# Side-chain swaps in a nanobody directed at a Fur family regulator

The surface covered by the nanobody, on a Fur family transcriptional regulator from Bacteroidales, comprised one face of the N-terminal helix, a neighboring nonpolar patch, and a strand leading into a polar, cysteine-containing loop. All structures and binding effects described here were computational predictions, not measurements.

Target sequence: MDMDAYLDILKQREIRPTAIRLLILKAMMRFERAFSLLDLENELDTVDKSTASRTINLFLDHHLIHCIDDGSGSLKYSVCGNDCNCSVSELHAHFYCLK

Starting nanobody: QVQLVESGGGLVQAGGSLRLSCAASGRTSSLKRMGWFRQAQGKEREFVATILLGLPLTYYTNSVKGRFTISRDDATNTVYLQMNSLKPEDTAIYYCAAAGIIGDPRGERPEQYAYWGQGTQVTVSS

A model of the two together, with the target as the first chain:
Amino acid sequence: MDMDAYLDILKQREIRPTAIRLLILKAMMRFERAFSLLDLENELDTVDKSTASRTINLFLDHHLIHCIDDGSGSLKYSVCGNDCNCSVSELHAHFYCLK
Amino acid sequence: QVQLVESGGGLVQAGGSLRLSCAASGRTSSLKRMGWFRQAQGKEREFVATILLGLPLTYYTNSVKGRFTISRDDATNTVYLQMNSLKPEDTAIYYCAAAGIIGDPRGERPEQYAYWGQGTQVTVSS
């Protein structure tokens, strides 16, 4: 649809929007389950690994995504939803996302 | 799986208010969004409002903006639709819906929602 809704999401988590951050967010929101860095790289042809990794860390730090342990041995992430307290007001999100 | 149970529907005069509730149970930790759709007799189900559960962002169809408010109680996995200034055109069966993905952030397509409640009737008399 339009990019205004993606801007709202970044703004909600106090992340300054850039074209790359919006592109990565849009890709993350298309996954039906937890995704890895490799999953994200495969979805995004034009974004290099270091940019994707830095953006993952930024989104973790701002409580937009969290870590998932799915038993596979690789790091997985998911956009925060009902499964974590990633609200800014609680300050518990980093702790839960690290598991 | 997730079960959704709506309540709060009924008969109300135009200009009045109702508050719908949707209680989610089951594997609710997987949910990313909940929303409300409605279906008037003889019409297709249409989007009303949605909320992103990890990000308390909300979106509404244009005809209800300023009159309806979607909100959520994190502790009880319950989502509400406060409906003010009701009009006869708001008469419909209201369905709660939930999804395990965010997808399009506005969440207006019913195909994006995997779980649905039974519906609750709202009737607004003139």
């Amino acid at each position: 649809m339009d990019m205004d809704a993606y801007l709202d999401i970044l703004k909600q988590r106090e992340i300054r929007p850039t074209a790359i951050r919006l592109l990565i967010l849009k890709a993350m929101m298309r996954f039906e389950r937890a995704f890895s860095l490799l999953d994200l790289e495969n979805e995004l042809d034009t974004v290099d690994k270091s940019t994707a990794s830095r953006t993952i860390n930024l989104f973790l730090d701002h409580h937009l995504i969290h870590c998932i342990d799915d038993g596979s041995g690789s790091l997985k992430y998911s956009v925060c939803g009902n499964d974590c307290n990633c609200s800014v007001s609680e300050l518990h999100a980093h702790f839960y996302c690290l598991k | 799986q997730v079960q959704l149970v709506e309540s709060g529907g009924g008969l109300v005069q135009a200009g009045g208010s109702l508050r719908l509730s949707c209680a989610a149970s089951g594997r609710t930790s997987s949910l990313k969004r909940m929303g409300w759709f409605r279906q008037a007799q003889g019409k297709e189900r249409e989007f009303v409002a949605t909320i992103l559960l990890g990000l308390p962002l909300t979106y509404y169809t244009n005809s209800v903006k300023g009159r309806f408010t979607i909100s959520r109680d994190d502790a009880t996995n319950t989502v509400y639709l406060q409906m003010n200034s009701l009009k006869p055109e708001d008469t419909a069966i209201y369905y709660c819906a939930a999804a395990g993905i965010i997808g399009d952030p506005r969440g207006e397509r019913p195909e994006q929602y995997a779980y649905w409640g039974q519906g609750t009737q709202v009737t607004v008399s003139s």

Residues were numbered sequentially along each chain, without an antibody numbering scheme. In the starting model, the binder's CDR1 hydrogen-bonded to target S78, V79 and N82. CDR2 lay mainly along the target helix from A5 to R13, and CDR3 reached from that helix to target M29, E32 and V79. Each trial was made from, and compared with, the best design at that point, termed the baseline.

## Contacts across the binding loops

In trial 1, the binder was changed by I101→R and R106→V, and a large impairment of predicted binding followed. Binder I101 had rested against target E32, while R106 had only grazed target D2 and A5. Although an arginine might have paired with E32, the variant could not be placed reliably, and neither swap could be singled out.

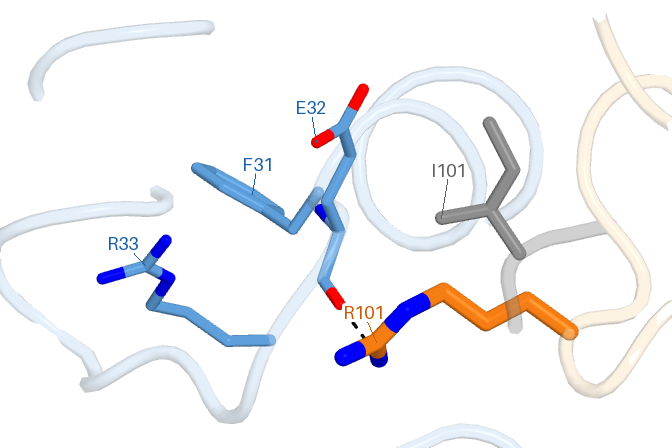
I101→R near target F31, E32 and R33, with the old side chain in gray, the new one in orange and target residues in blue. In every panel, a dashed line is a polar contact in that particular model; the text counts only contacts that most of the models share.

Trial 2 evaluated R106→H alone, which severely hurt modelled binding. No dependable arrangement of the complex emerged. The arginine's marginal contact with target D2 and A5 did not explain so large an effect.

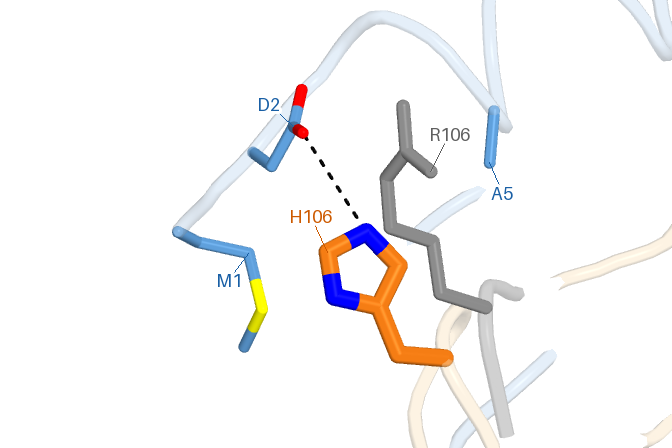
R106→H beside target M1, D2 and A5.

In trial 3, T28→L, L31→T and G103→F were together predicted to weaken binding greatly. All three original residues had formed hydrogen bonds through their backbones, binder T28 and L31 with target N82, and G103 with target M29. The variant's position was uncertain, but the new side chains may have disturbed the loop shapes behind those bonds.

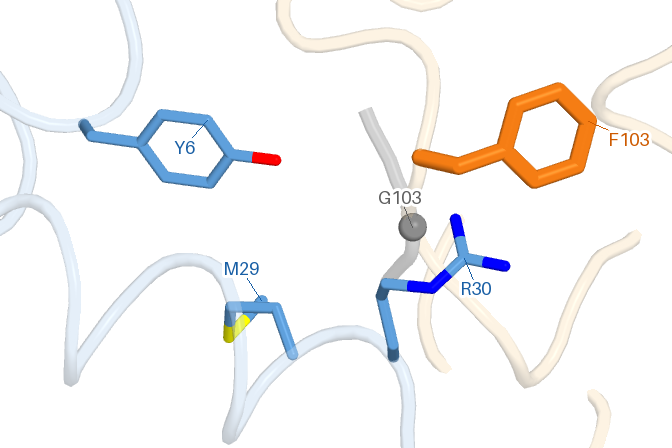
G103→F with target Y6, M29 and R30.

Trial 4, Y59→D, registered as a steep computed regression from the baseline. The binder's tyrosine had packed against target A5, whereas the variant lacked a well-defined binding mode. Aspartate plausibly removed nonpolar cover from the helix while bringing negative charge near target D8.

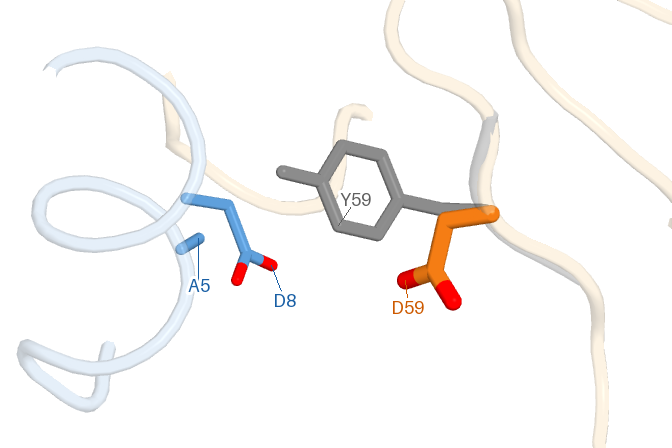
Y59→D near target A5 and D8, with the variant superimposed on the earlier pose.

Trial 5 changed the binder by L55→Y, G103→D and P105→I, and predicted binding was heavily impaired. Binder L55 had lain against target I9, R13 and L64, G103 had bonded to target M29, and P105 had nestled among target A5, Y6, I9 and M29. The new contacts could not be established, nor the loss apportioned.

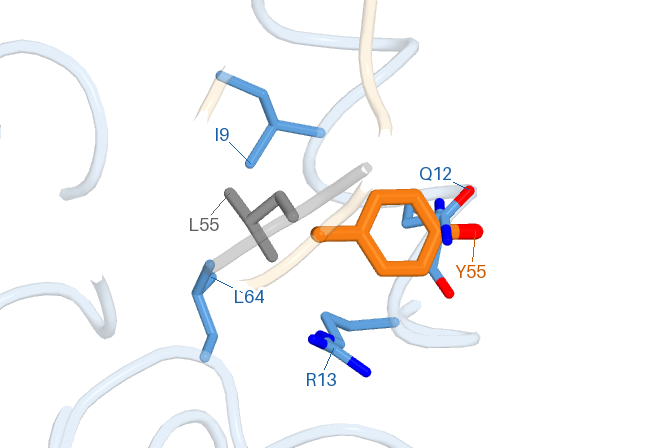
L55→Y, superimposed on the earlier pose, among target I9, Q12, R13 and L64.

## The nonpolar patch and the helix face

Binding was evaluated in trial 6 for I102→M, which helped in the prediction. Like the isoleucine, the binder's methionine packed against target M29 and V79. Since the partners were unchanged, the longer, unbranched side chain may simply have fitted them more closely. The swap was carried into the baseline.

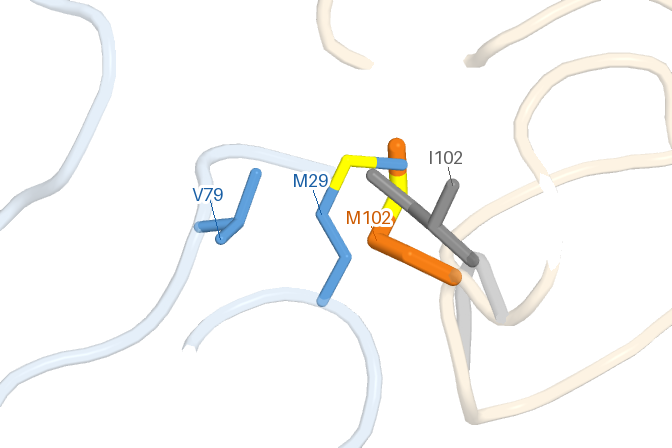
I102→M against target M29 and V79.

The swaps of trial 7, L55→Y and G103→T, were predicted to weaken binding. Binder Y55 kept the leucine's partners and added packing and a backbone hydrogen bond with target Q12. Binder T103 still bonded to the backbone of target M29, though no longer backbone to backbone, and binder R106 gained a salt bridge to target D4. The added contacts did not account for the decline; losing the glycine may have outweighed them, but that swap was not isolated.

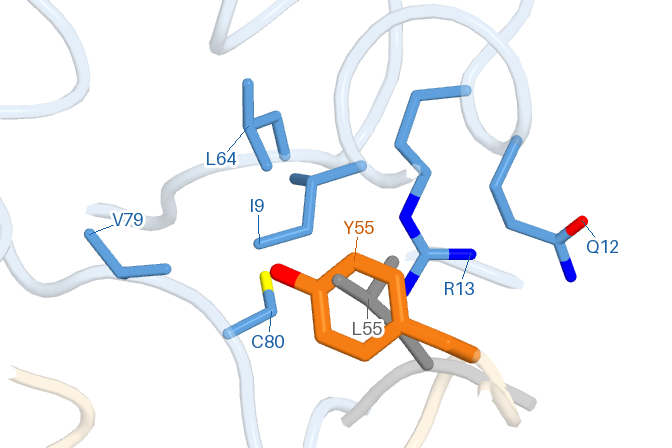
L55→Y with target I9, Q12, R13, L64, V79 and C80.

Trial 8, combining L57→R, G100→T and R106→T, fell far below the baseline in computed binding. Binder L57 had covered target D8, I9 and Q12, while G100 and R106 had only brushed target E32 and A5, respectively. The complex was too uncertain to interpret, although trial 2 had already suggested that replacing R106 could be costly.

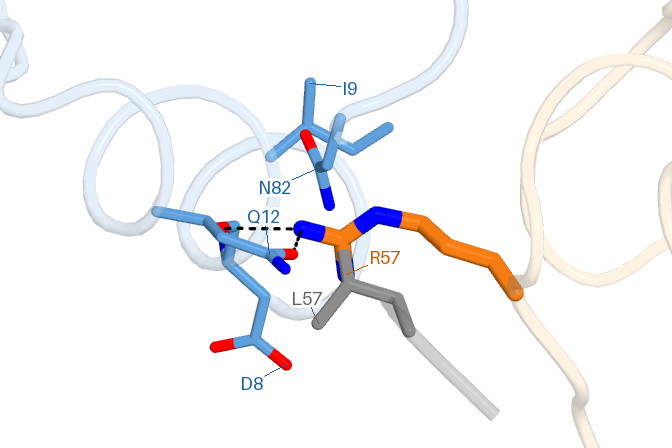
L57→R near target D8, I9, Q12 and N82.

## The polar loop and its surroundings

In trial 9, the binder received S29→T, L31→S and L55→N, and a major impairment was predicted. The backbones of binder S29 and L31 had bonded to those of target D83 and N82, respectively. No trustworthy placement was obtained. A polar asparagine may have suited target I9 and L64 poorly, but the CDR1 swaps could equally have contributed.

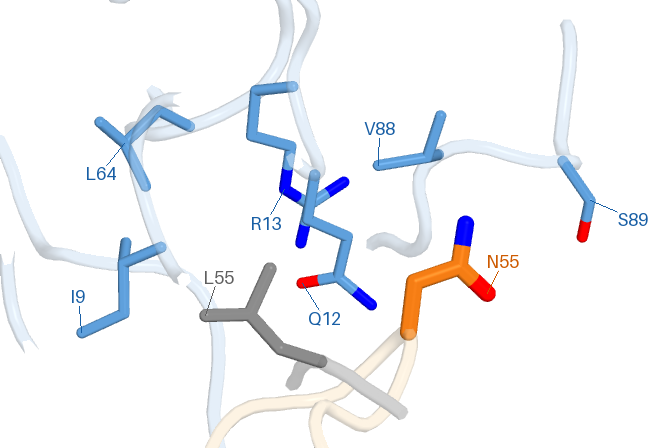
L55→N with target I9, Q12, R13, L64, V88 and S89.

Trial 10 evaluated T28→D with L31→F, which badly hurt predicted binding. Both binder positions had offered backbone hydrogen bonds to target N82, and their new contacts remained unresolved. As in trials 3 and 9, altered side chains might have reshaped CDR1 and displaced its backbone.

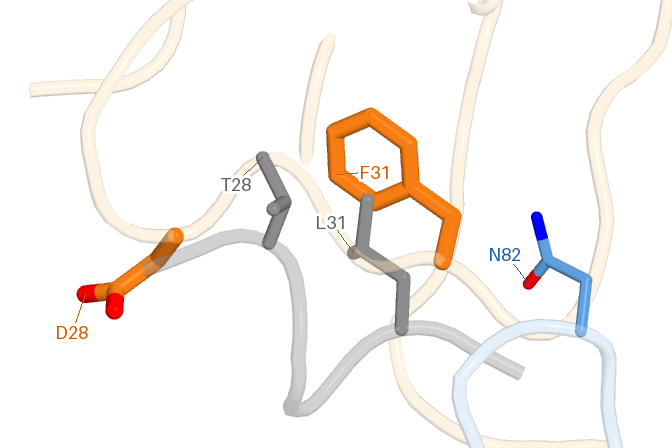
T28→D and L31→F around target N82.

In trial 11, G54→N was predicted to weaken binding sharply. The binder's glycine had made a backbone hydrogen bond to target R13, and the variant found no convincing position. Glycine permits backbone angles and close approaches that other residues disfavor, and this part of CDR2 may have needed either.

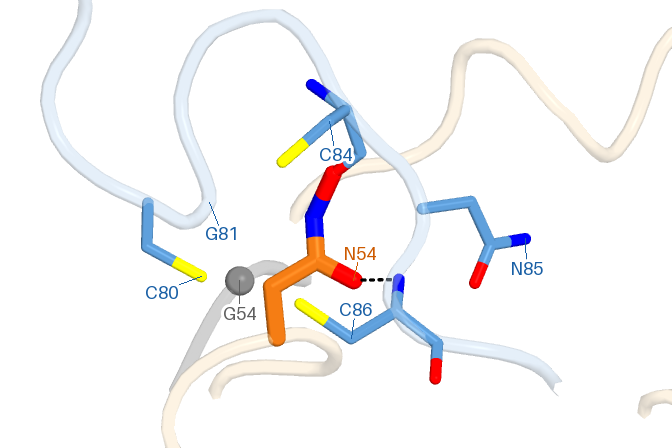
G54→N with target C80, G81, C84, N85 and C86.

Trial 12, comprising L57→V, I101→V and P105→I, was a large regression in modelled binding. Binder L57 and P105 had packed along the target helix, and I101 against target E32; their replacements could not be located with confidence. All three swaps preserved nonpolar character, which suggested that size and shape also mattered.

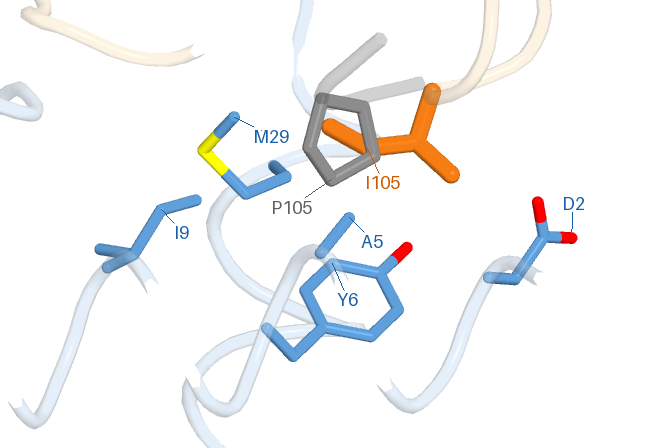
P105→I among target D2, A5, Y6, I9 and M29.

Trial 13 changed the binder by K32→R, and predicted binding was impaired. Arginine retained the lysine's hydrogen bonds to target S78 and the V79 backbone, and added packing against target G81 and a salt bridge to D83. These contacts did not explain the loss, though accommodating the bulkier group may have carried a cost.

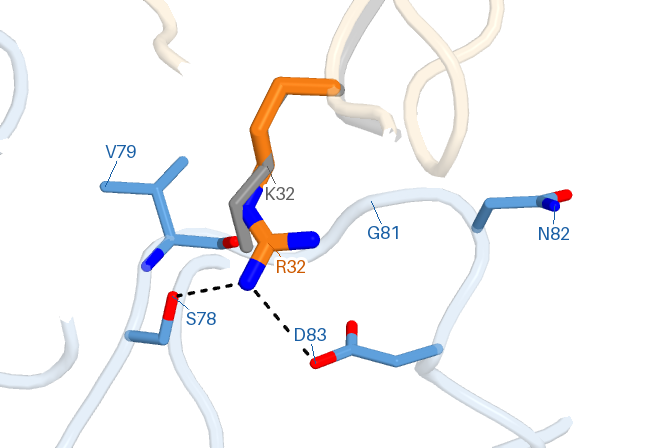
K32→R beside target S78, V79, G81, N82 and D83.

## The CDR2 and CDR3 footprint

Trial 14 evaluated P56→D with P105→S, which greatly hurt computed binding. Binder P56 had touched target Q12, and P105 had spanned the target's N-terminal helix and M29. The variant had no reliable binding geometry. Removing both prolines could have loosened the loops, and serine offered little nonpolar surface.

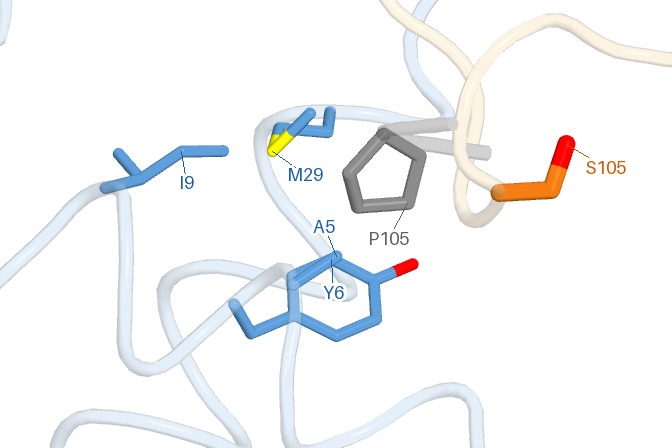
P105→S, superimposed on the earlier pose, near target A5, Y6, I9 and M29.

In trial 15, T28→H, L53→H and P105→E were predicted to weaken binding severely. Binder T28 and L53 had both engaged target N82, and the new interface was indeterminate. A charge in the proline's largely nonpolar site was a plausible liability. Every variant lacking binder P105 had fared far worse, although each carried other swaps.

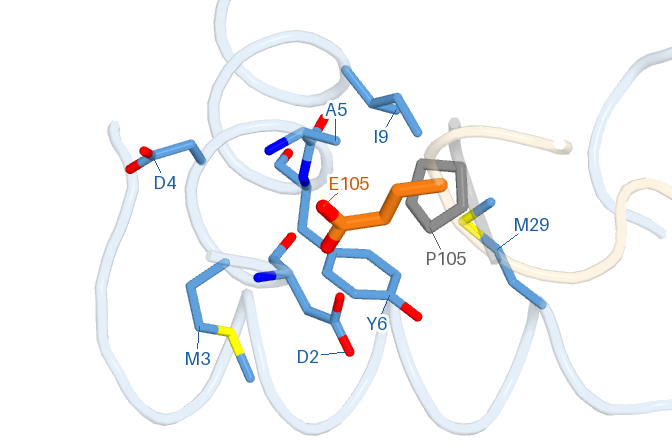
P105→E, superimposed on the earlier pose, with target D2 through Y6, I9 and M29.

Trial 16, I101→F with A114→D, registered as a predicted improvement on the baseline. Binder F101 packed against target E32, as isoleucine had, while position 114 made no persistent target contact before or after. The broad ring may have covered the glutamate's aliphatic portion better, but an indirect contribution from binder D114 could not be excluded. Both swaps were retained.

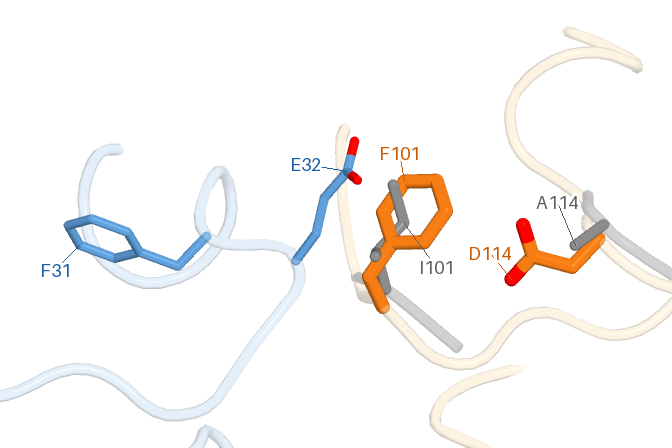
I101→F and A114→D, shown with target F31 and E32.

In trial 17, the binder was changed by L55→F, P56→D and E108→K, and an enhancement of modelled binding followed. Binder F55 kept target I9, R13 and L64, extended its packing to Q12, V79 and C80, and gained a backbone hydrogen bond to Q12. Binder position 56 lost its faint contact with Q12, and position 108 had no stable partner in either form.

Fuller occupation of the site between helix and strand was a plausible explanation, although F55 was not tested alone. The similarly aromatic tyrosine of trials 5 and 7 differed by a hydroxyl and had always accompanied a swap at binder G103. The tolerance of D56 here also cast suspicion on P105→S in trial 14. All three swaps of trial 17 entered the baseline.

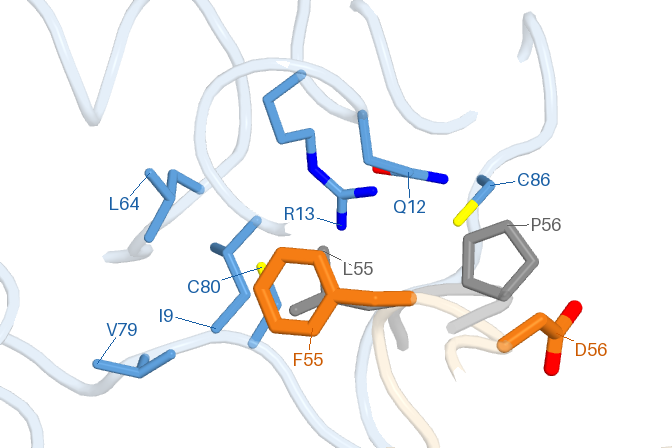
L55→F and P56→D with target I9, Q12, R13, L64, V79, C80 and C86.

Trial 18 evaluated M102→E, which hurt predicted binding. The binder lost the methionine's packing against target M29 and V79, and the glutamate lay close to target E32. Lost nonpolar contact and repulsion between like charges probably both contributed.

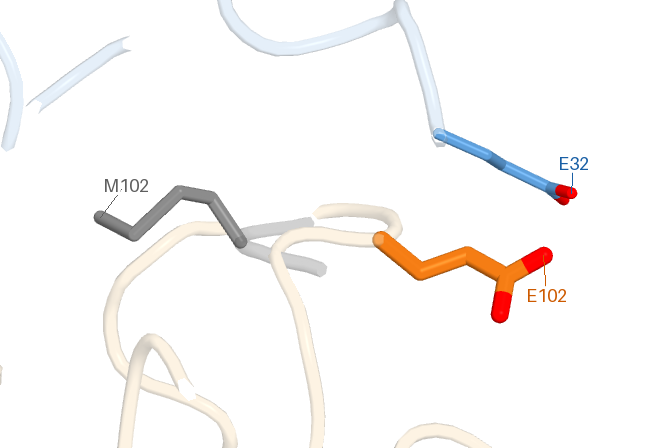
M102→E near target E32, with the earlier binder superimposed on the new pose.

In trial 19, R106→H, now made on the updated baseline, was predicted to weaken binding greatly. Binder R106 had by then formed a salt bridge with target D2 and packed against it; histidine, mostly uncharged at neutral pH, kept only the packing. Binder F55 gained contact with target G81, but binder T28 and L31 lost their hydrogen bonds to target N82, as did binder K32 with target S78. Together with trial 2, this suggested that the arginine helped orient the whole nanobody, beyond any single salt bridge.

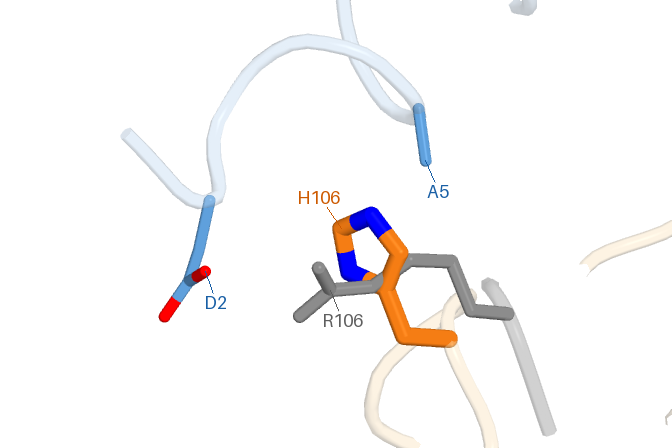
R106→H beside target D2 and A5.

## The complete interface

The best design came from trial 17 and carried L55→F, P56→D, I101→F, I102→M, E108→K and A114→D. Its predicted binding was far better than that of the starting nanobody, and its interface was modelled with confidence.

Final nanobody: QVQLVESGGGLVQAGGSLRLSCAASGRTSSLKRMGWFRQAQGKEREFVATILLGFDLTYYTNSVKGRFTISRDDATNTVYLQMNSLKPEDTAIYYCAAAGFMGDPRGKRPEQYDYWGQGTQVTVSS

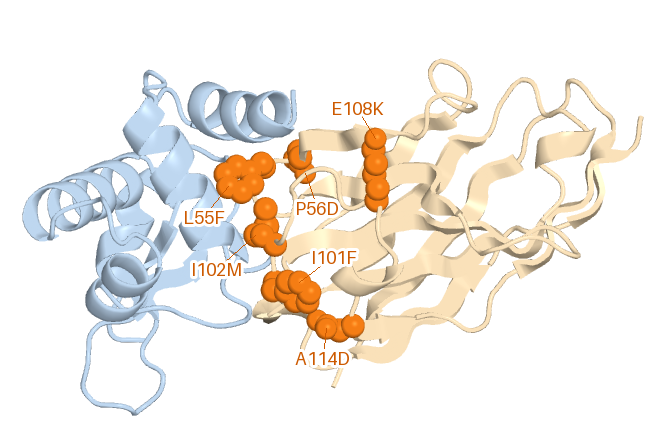
The final complex, with the target in pale blue, the binder in pale orange and side chains differing from the start as orange spheres.

The predictions favored well-fitted nonpolar side chains over the target's helices and strand. Binder position 102 did best with methionine against target M29 and V79, the only gain isolated by a single swap. The favored combinations also placed binder F55 between target I9, L64 and V79, and F101 against target E32, while keeping binder L52, L57, Y59 and P105 along the N-terminal helix.

Polar contacts flanked this core. Target N82 was held by the backbones of binder T28 and L31 and by framework R72 and N77. The predictions preferred lysine at binder position 32, facing target S78 and V79, and arginine at 106, near target D2. They also favored keeping binder G54 and G103, whose backbones bonded to target R13 and M29, respectively.

The swaps to avoid, on these predictions, were acidic residues at binder positions 59 and 102, asparagine at 54, arginine at 32 and replacement of R106. Swaps at binder T28, L31, L57, G103 and P105 were also disfavored, though only ever tested in combination. Additional contacts alone did not ensure better predicted binding.